The surface this antibody Fv covered was a largely basic patch on the FAD-binding FR-type domain of human NADH-cytochrome b5 reductase-like protein, made of neighbouring strands, their loops and a short helix. All the complexes described here were modelled, so every binding outcome is a prediction rather than a measurement.

Target sequence: ETFVAFCIIAMDRLTKDTYRVRFALPGNSQLGLRPGQHLILRGIVDDLEIQRAYTPISPANAEGYFEVLIKCYQMGLMSRYVESWRVGDTAFWRGPFGDFFYK

Starting Fv: VH: EVQLVESGGGLVQPGGSLRLSCAASGFTISDYLFNWVRQAPGKGLEWVGQILSTSARETTHYAESVKGRFTISRDDSKNSLYLQMNSLKTEDTAVYYCARYEITDDENRLYWGQGTTVTVSS VL: DIVMTQTPLSLSVTPGQPASISCKSSQSLLDYFGEILLNWVLQKPGQSPQRLIYENKNLDSGVPDRFSGSGSGTDFTLKISRVEAEDVGVYYCMQDQLTYTFGQGTKLEIK

A model of the two together, with the target as the first chain:
Amino acid sequence: ETFVAFCIIAMDRLTKDTYRVRFALPGNSQLGLRPGQHLILRGIVDDLEIQRAYTPISPANAEGYFEVLIKCYQMGLMSRYVESWRVGDTAFWRGPFGDFFYK
Amino acid sequence: EVQLVESGGGLVQPGGSLRLSCAASGFTISDYLFNWVRQAPGKGLEWVGQILSTSARETTHYAESVKGRFTISRDDSKNSLYLQMNSLKTEDTAVYYCARYEITDDENRLYWGQGTTVTVSS
Amino acid sequence: DIVMTQTPLSLSVTPGQPASISCKSSQSLLDYFGEILLNWVLQKPGQSPQRLIYENKNLDSGVPDRFSGSGSGTDFTLKISRVEAEDVGVYYCMQDQLTYTFGQGTKLEIK
Repeated sequence: ETFVAFCIIAMDRLTKDTYRVRFALPGNSQLGLRPGQHLILRGIVDDLEIQRAYTPISPANAEGYFEVLIKCYQMGLMSRYVESWRVGDTAFWRGPFGDFFYK
Repeated sequence: EVQLVESGGGLVQPGGSLRLSCAASGFTISDYLFNWVRQAPGKGLEWVGQILSTSARETTHYAESVKGRFTISRDDSKNSLYLQMNSLKTEDTAVYYCARYEITDDENRLYWGQGTTVTVSS
Repeated sequence: DIVMTQTPLSLSVTPGQPASISCKSSQSLLDYFGEILLNWVLQKPGQSPQRLIYENKNLDSGVPDRFSGSGSGTDFTLKISRVEAEDVGVYYCMQDQLTYTFGQGTKLEIK
């Protein structure tokens, strides 16, 4: 399965180690994940590829966005990648479902 | 063997300036968030400010009582943090501590330095 | 700002007796993962602060199991089942959601 770029439209630091990040979905589409399913984030830090699974916290039927909570551990490569994010950046996700525009 | 050692405290007149250092050993500071905490003589602990990791662009936050007068910075090449204190008031008299979290999937630790004493007096 | 309020501010205990310290926060300290971001910190005479309990219930490394934390919502309690001479000092509750906010401290003394 292929990675798809999503734009960050909101990012908030909720605690000392946790961020809430909202990503835009095209054309008010819905993500539609089922309980127990997850998305995989791809990051590249210092030329190393890393991938981690995250389960969105947003409703499965939310239109035009999804949100994830990301806990950032000290000395973690994914944490360095995530902490560098700004609104307007893009991040690459893949799902075991294939097409996220499915409704 | 994680250690944090504060230094640079001393006696200073009101309106003066002082720079505190927090030297780290046993780890490299770039991935860590740090807090400064102070304690006036005979009083409780008071949060002063924090500086985020290098990847979080070293973003700083301050208590209202020190905002605009104190500046936190870091120098990763010297493995050290700094607290620049300007326009000092007698109310700033305190022992100053630096503190570091270590939070991984297995660990949650909070490390403190030994403190350095700042006295603001005529 | 989150306000942390401790009671009592001073406590005098006979060795071997229990002690209890209350802390109230002005707002919930619960995060999205169900963790309560409430800590208990002890400062022994002449020493730096040291954390005893994090996330309300978890003992830090080396802390004796006679210490325990409990509570939910905005009301929290530190208990010492049997006070020993080494427990003398000032106890602070502390929230660490984004920044630190400390309670006023509770000085524990031995009778």

Numbering is sequential along each chain, not by an antibody scheme. At the start, the light-chain loops lay over the target stretch from R13 to R20, heavy-chain CDR-H3 met target K16 and Q74, and CDR-H2 reached from target R13 to the helix carrying R80 and E83. Each trial was built on, and compared with, the best design so far, which I'll call the working design.

Trial 1, light-chain L98D, looked like a much worse binder than the start in the prediction. The CDR-L3 leucine had rested against target R13, L14 and T15, and with aspartate the Fv could not be placed reliably. A short, charged side chain probably could not replace that packing, even with an arginine nearby.

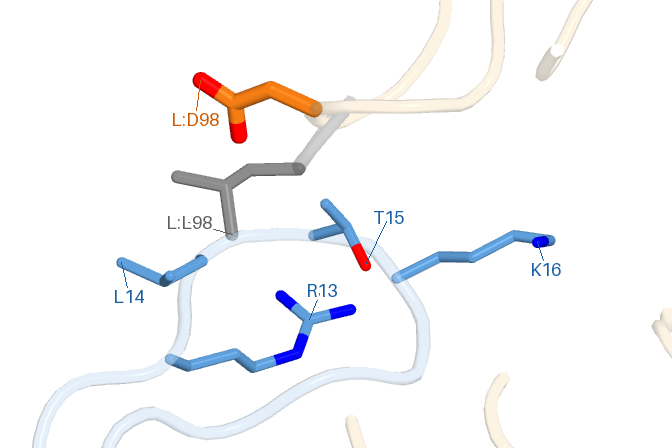
Light-chain L98D is shown with the old side chain in gray, the new one in orange and target R13, L14, T15 and K16 in blue. The close-ups each come from a single predicted structure, whose polar contacts are dashed; the discussion ignores those that don't recur across predictions.

With heavy-chain D31L, Q50Y and A56K in trial 2, the binder was predicted to hold the target far less firmly. Heavy-chain D31 had touched target M75 and formed a salt bridge with target R80, Q50 had hydrogen-bonded to target R13, and A56 had sat against target E83. No dependable complex emerged, and the blame could not be divided among the three substitutions.

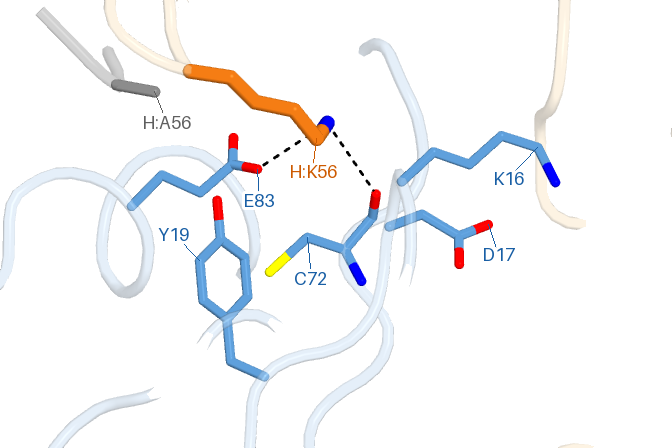
Heavy-chain A56K is shown with target K16, D17, Y19, C72 and E83.

In trial 3, heavy-chain S55K decreased the computed affinity. The CDR-H2 serine had contacted target R80 and hydrogen-bonded to target E83, while lysine kept only the R80 contact. Losing that bond and setting a positive charge beside an arginine probably both counted against it.

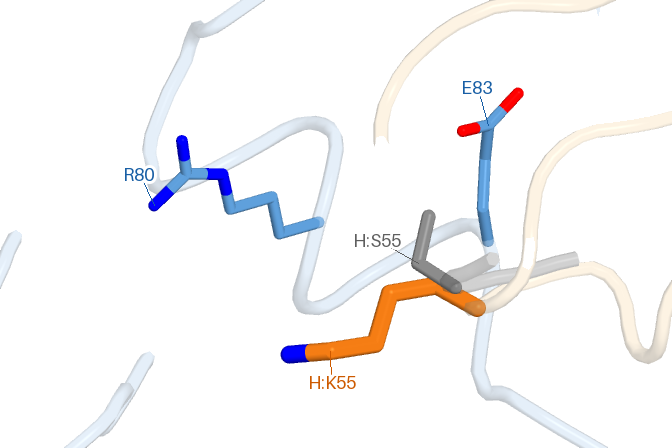
Heavy-chain S55K is shown beside target R80 and E83.

The heavy-chain A56N variant of trial 4 was modelled as a far worse binder than the working design. Alanine had fitted against target E83, and asparagine left the binding mode uncertain. There may have been little room beside the helix, which would also fit the lysine in trial 2.

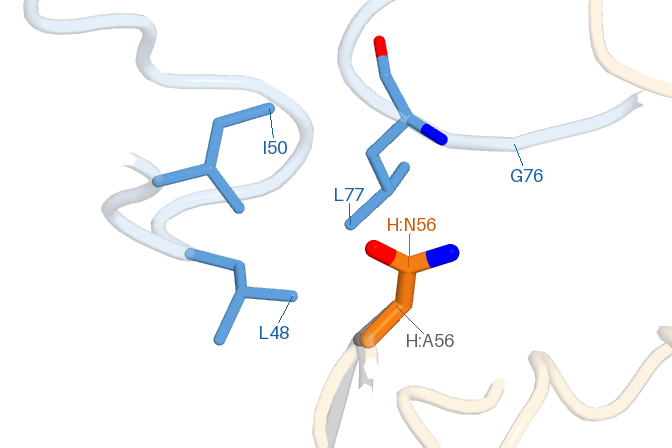
Heavy-chain A56N is shown with target L48, I50, G76 and L77, with the old binder laid onto the new pose.

With heavy-chain L52Y in trial 5, the predicted hold on the target loosened. This CDR-H2 leucine had lain against target R13. The tyrosine variant gave no trustworthy structure, so its contacts could not explain the result.

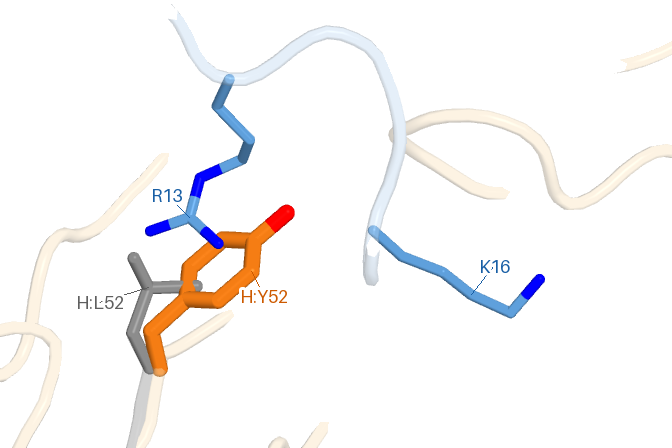
Heavy-chain L52Y is shown with target R13 and K16.

In trial 6, heavy-chain D31G increased the predicted affinity, and the variant became the working design. Glycine in CDR-H1 only grazed target Q74 and M75, giving up the aspartate's packing and its salt bridge to target R80. The contacts did not account for the gain, although exposed salt bridges are often worth little and glycine may have eased the loop's backbone.

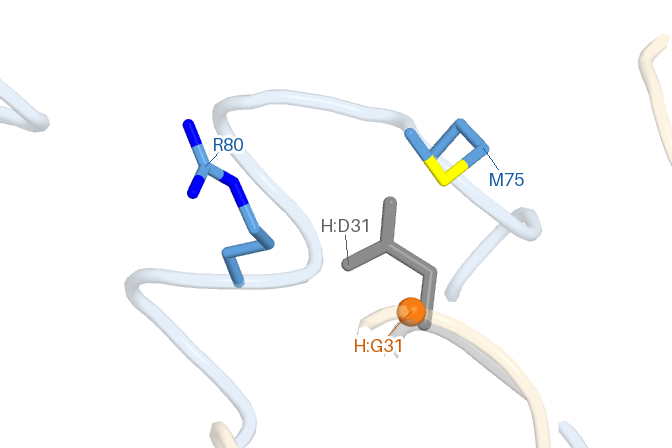
Heavy-chain D31G is shown with target M75 and R80.

Trial 7 combined heavy-chain L52F, S55D and D105E, and in the model it looked like a worse binder than the working design. Phenylalanine reached target K16 as well as R13, and the new aspartate paired with target R80. However, glutamate in CDR-H3 touched target Y73 without the earlier hydrogen bond, and the bonds from heavy-chain Q50 to target R13 and heavy-chain S53 to target E83 disappeared. Those losses may have outweighed the gains.

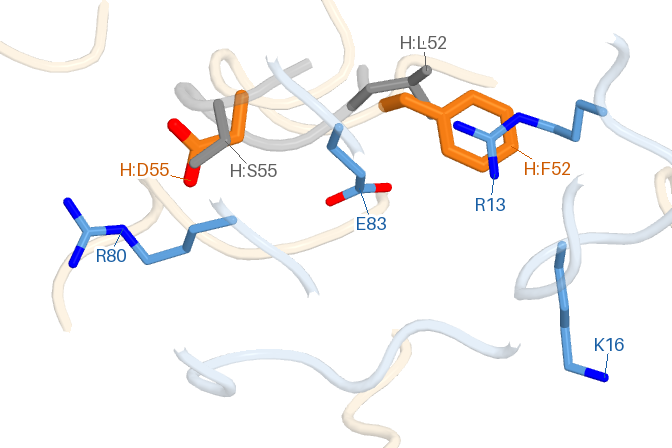
Heavy-chain S55D and L52F are shown with target R13, K16, R80 and E83.

With heavy-chain D105E plus light-chain L37Y and Y100D in trial 8, the binder was expected to hold the target about as firmly as before. The CDR-L1 tyrosine kept leucine's contact with target T15 and added hydrogen bonds to target T15 and D17. Glutamate again lacked the bond to target Y73, and light-chain position 100 made no lasting contact as either residue. The effects may have cancelled, and the substitutions were not kept.

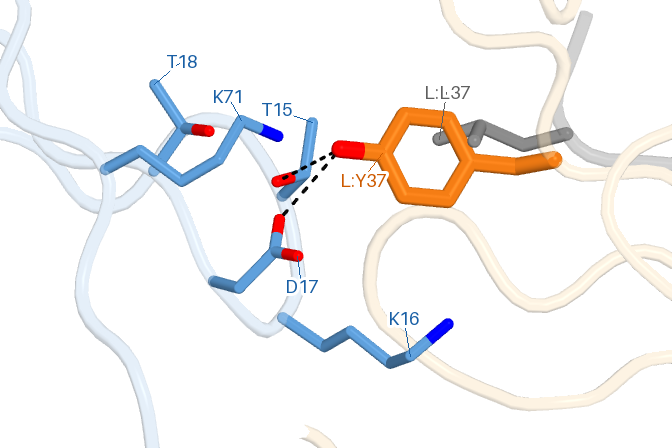
Light-chain L37Y is shown with target T15, K16, D17, T18 and K71.

Heavy-chain S55D alone, in trial 9, sharply decreased the modelled affinity. Serine had sat against target R80, so an acid might seem a natural fit, but the variant had no convincing placement on the target. Nearby opposite charge was evidently not enough in this background.

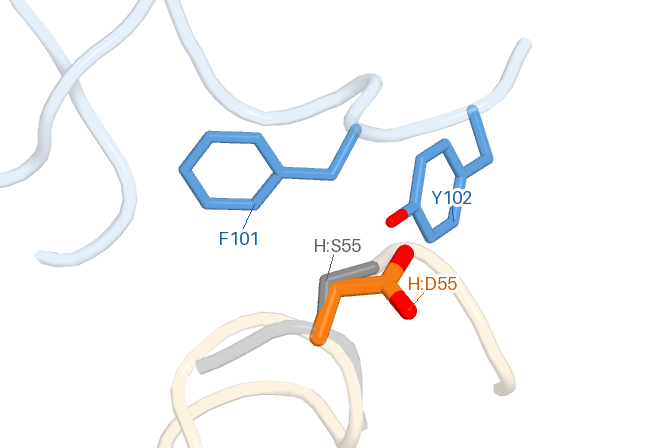
Heavy-chain S55D is shown with target F101 and Y102, with the old binder laid onto the new pose.

The light-chain L37E variant of trial 10 came out as a worse predicted binder than the working design. Glutamate traded leucine's packing against target T15 for a salt bridge to target K16, and light-chain L98 lost touch with target L14. Since tyrosine had kept the T15 contact in trial 8, covering this strand may have mattered more than adding a charge pair.

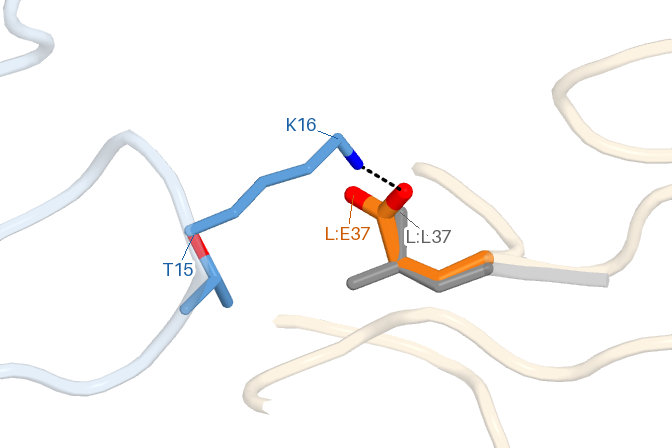
Light-chain L37E is shown beside target T15 and K16.

With light-chain D96W in trial 11, the binder held the target much less firmly in the prediction. The CDR-L3 aspartate had pressed against target K16 and formed a salt bridge with it, whereas the tryptophan complex was too uncertain to read. A bulky neutral ring probably crowded the lysine while removing its countercharge.

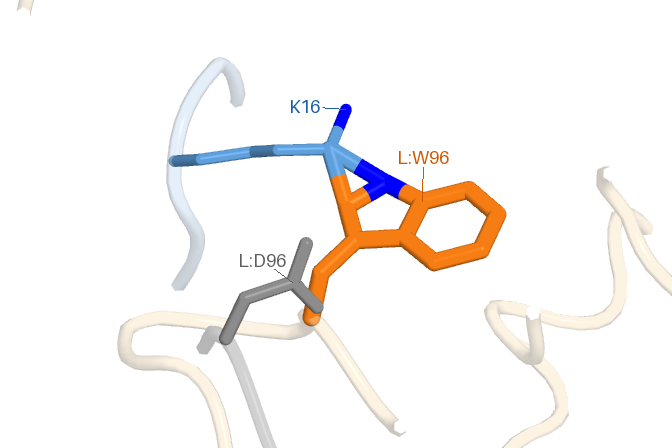
Light-chain D96W is shown with target K16.

In trial 12, heavy-chain L52F and S55D together with light-chain Y100D increased the computed affinity, and all three were carried forward. Heavy-chain F52 lay against target R13 and K16, heavy-chain D55 touched target R80, and light-chain D100 in CDR-L3 took over the K16 salt bridge from light-chain D96. Heavy-chain Q50 moved its hydrogen bond from target R13 to K16, and heavy-chain L33 also closed against that lysine, though heavy-chain S53 lost its bond to target E83. The fuller enclosure of K16 plausibly explained the gain, but this trial alone could not credit one substitution.

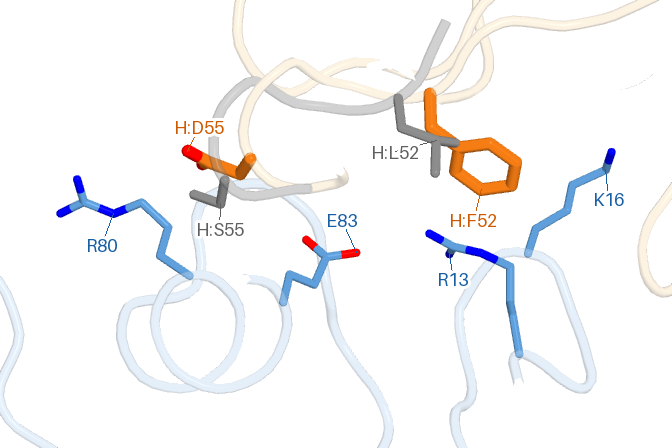
Heavy-chain S55D and L52F are shown among target R13, K16, R80 and E83.

Trial 13, with heavy-chain D55P and R57N and light-chain Q97E, looked like a worse binder than the working design when modelled. Proline still touched target R80, and glutamate kept the backbone hydrogen bond to target K16. Asparagine bonded to target R86 and removed a like-charge pairing, but gave up the arginine's hydrogen bonds to the backbone of target S84 and W85. That shorter reach was one possible cause, though it was never tested alone.

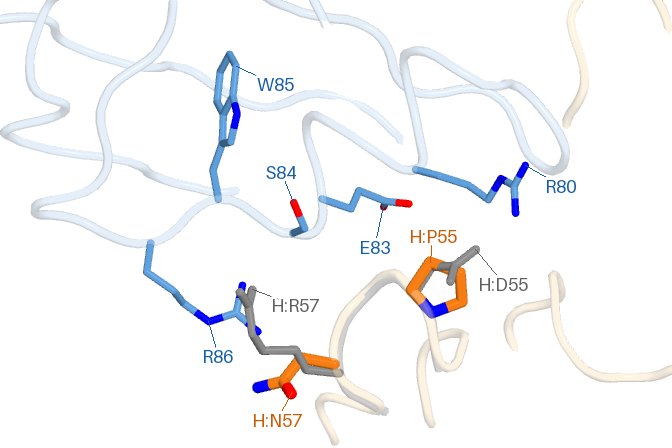
Heavy-chain R57N and D55P are shown with target R80, E83, S84, W85 and R86.

With heavy-chain D105E in trial 14, the binder was predicted to hold the target more firmly, and the substitution was kept. Both acids rested against target Y73, so the contacts gave no clear reason. The new working design differed from the trial 7 variant only by light-chain Y100D, which pointed to that aspartate as valuable in this background, probably through its salt bridge to target K16.

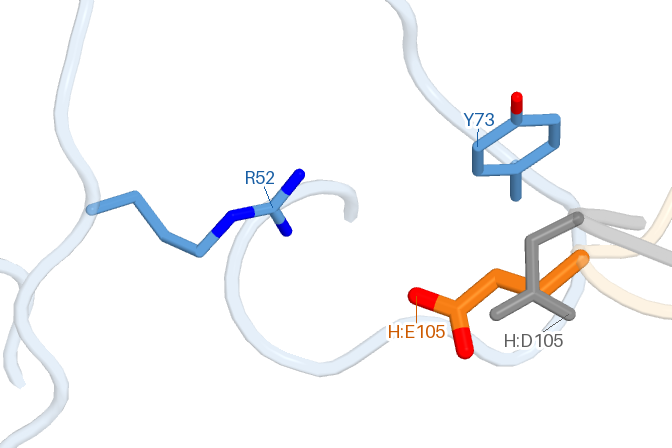
Heavy-chain D105E is shown with target R52 and Y73.

In trial 15, heavy-chain I103S decreased the expected affinity. Serine preserved the CDR-H3 backbone hydrogen bonds to target Q74 but lost isoleucine's packing against target K16 and D17. A new salt bridge from heavy-chain E105 to target R52 apparently did not make up for the missing nonpolar bulk.

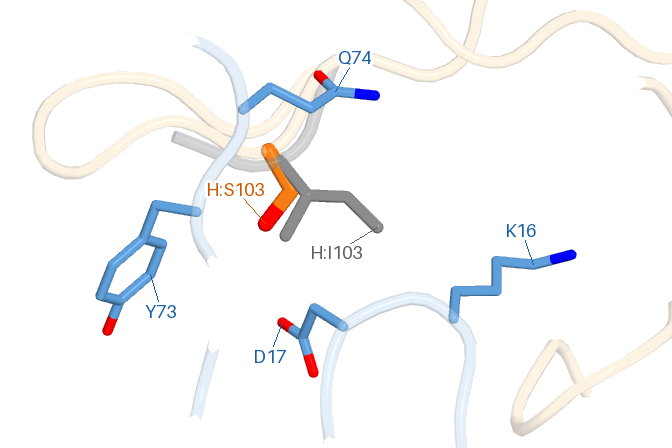
Heavy-chain I103S is shown with target K16, D17, Y73 and Q74.

The best design overall was that of trial 14, predicted to bind far better than the start. It carried heavy-chain D31G, L52F, S55D and D105E, plus light-chain Y100D.

Final Fv: VH: EVQLVESGGGLVQPGGSLRLSCAASGFTISGYLFNWVRQAPGKGLEWVGQIFSTDARETTHYAESVKGRFTISRDDSKNSLYLQMNSLKTEDTAVYYCARYEITEDENRLYWGQGTTVTVSS VL: DIVMTQTPLSLSVTPGQPASISCKSSQSLLDYFGEILLNWVLQKPGQSPQRLIYENKNLDSGVPDRFSGSGSGTDFTLKISRVEAEDVGVYYCMQDQLTDTFGQGTKLEIK

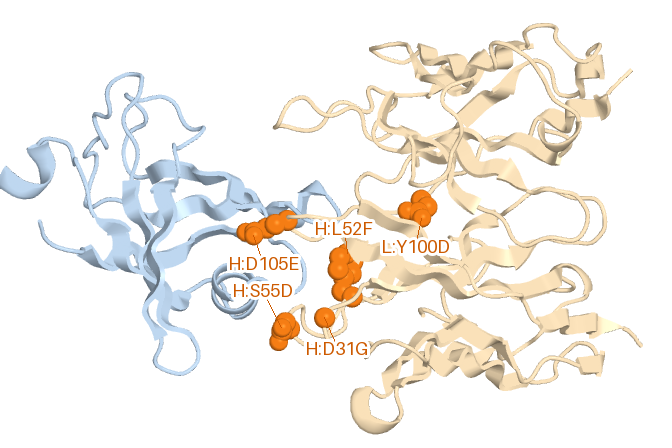
The whole final complex is shown with the target in pale blue, the binder in pale orange and the side chains that differ from the start as orange spheres.

Above all, the predictions favored a binder that surrounded target K16. That meant nonpolar or aromatic side chains at heavy-chain L33, F52, Y101 and I103, hydrogen bonds from heavy-chain Q50 and the light-chain Q97 backbone, and acids at light-chain 96 and 100. The adjoining target strands suited hydrophobic cover from light-chain Y32, F33 and L98. Elsewhere, the preferred heavy chain had glycine at 31, a small residue at 56, a long arginine at 57 reaching the target backbone, and glutamate at 105 against target Y73. Heavy-chain F52 and D55 were favored only as a package with light-chain D100.

The predictions argued against swapping packing residues for small polar or acidic ones at heavy-chain 103 or light-chain 37 and 98. They also disfavored tryptophan at light-chain 96, tyrosine at heavy-chain 52, and lysine or an unaccompanied aspartate at heavy-chain 55. Basic as this surface was, added negative charge paid off only in the right surroundings.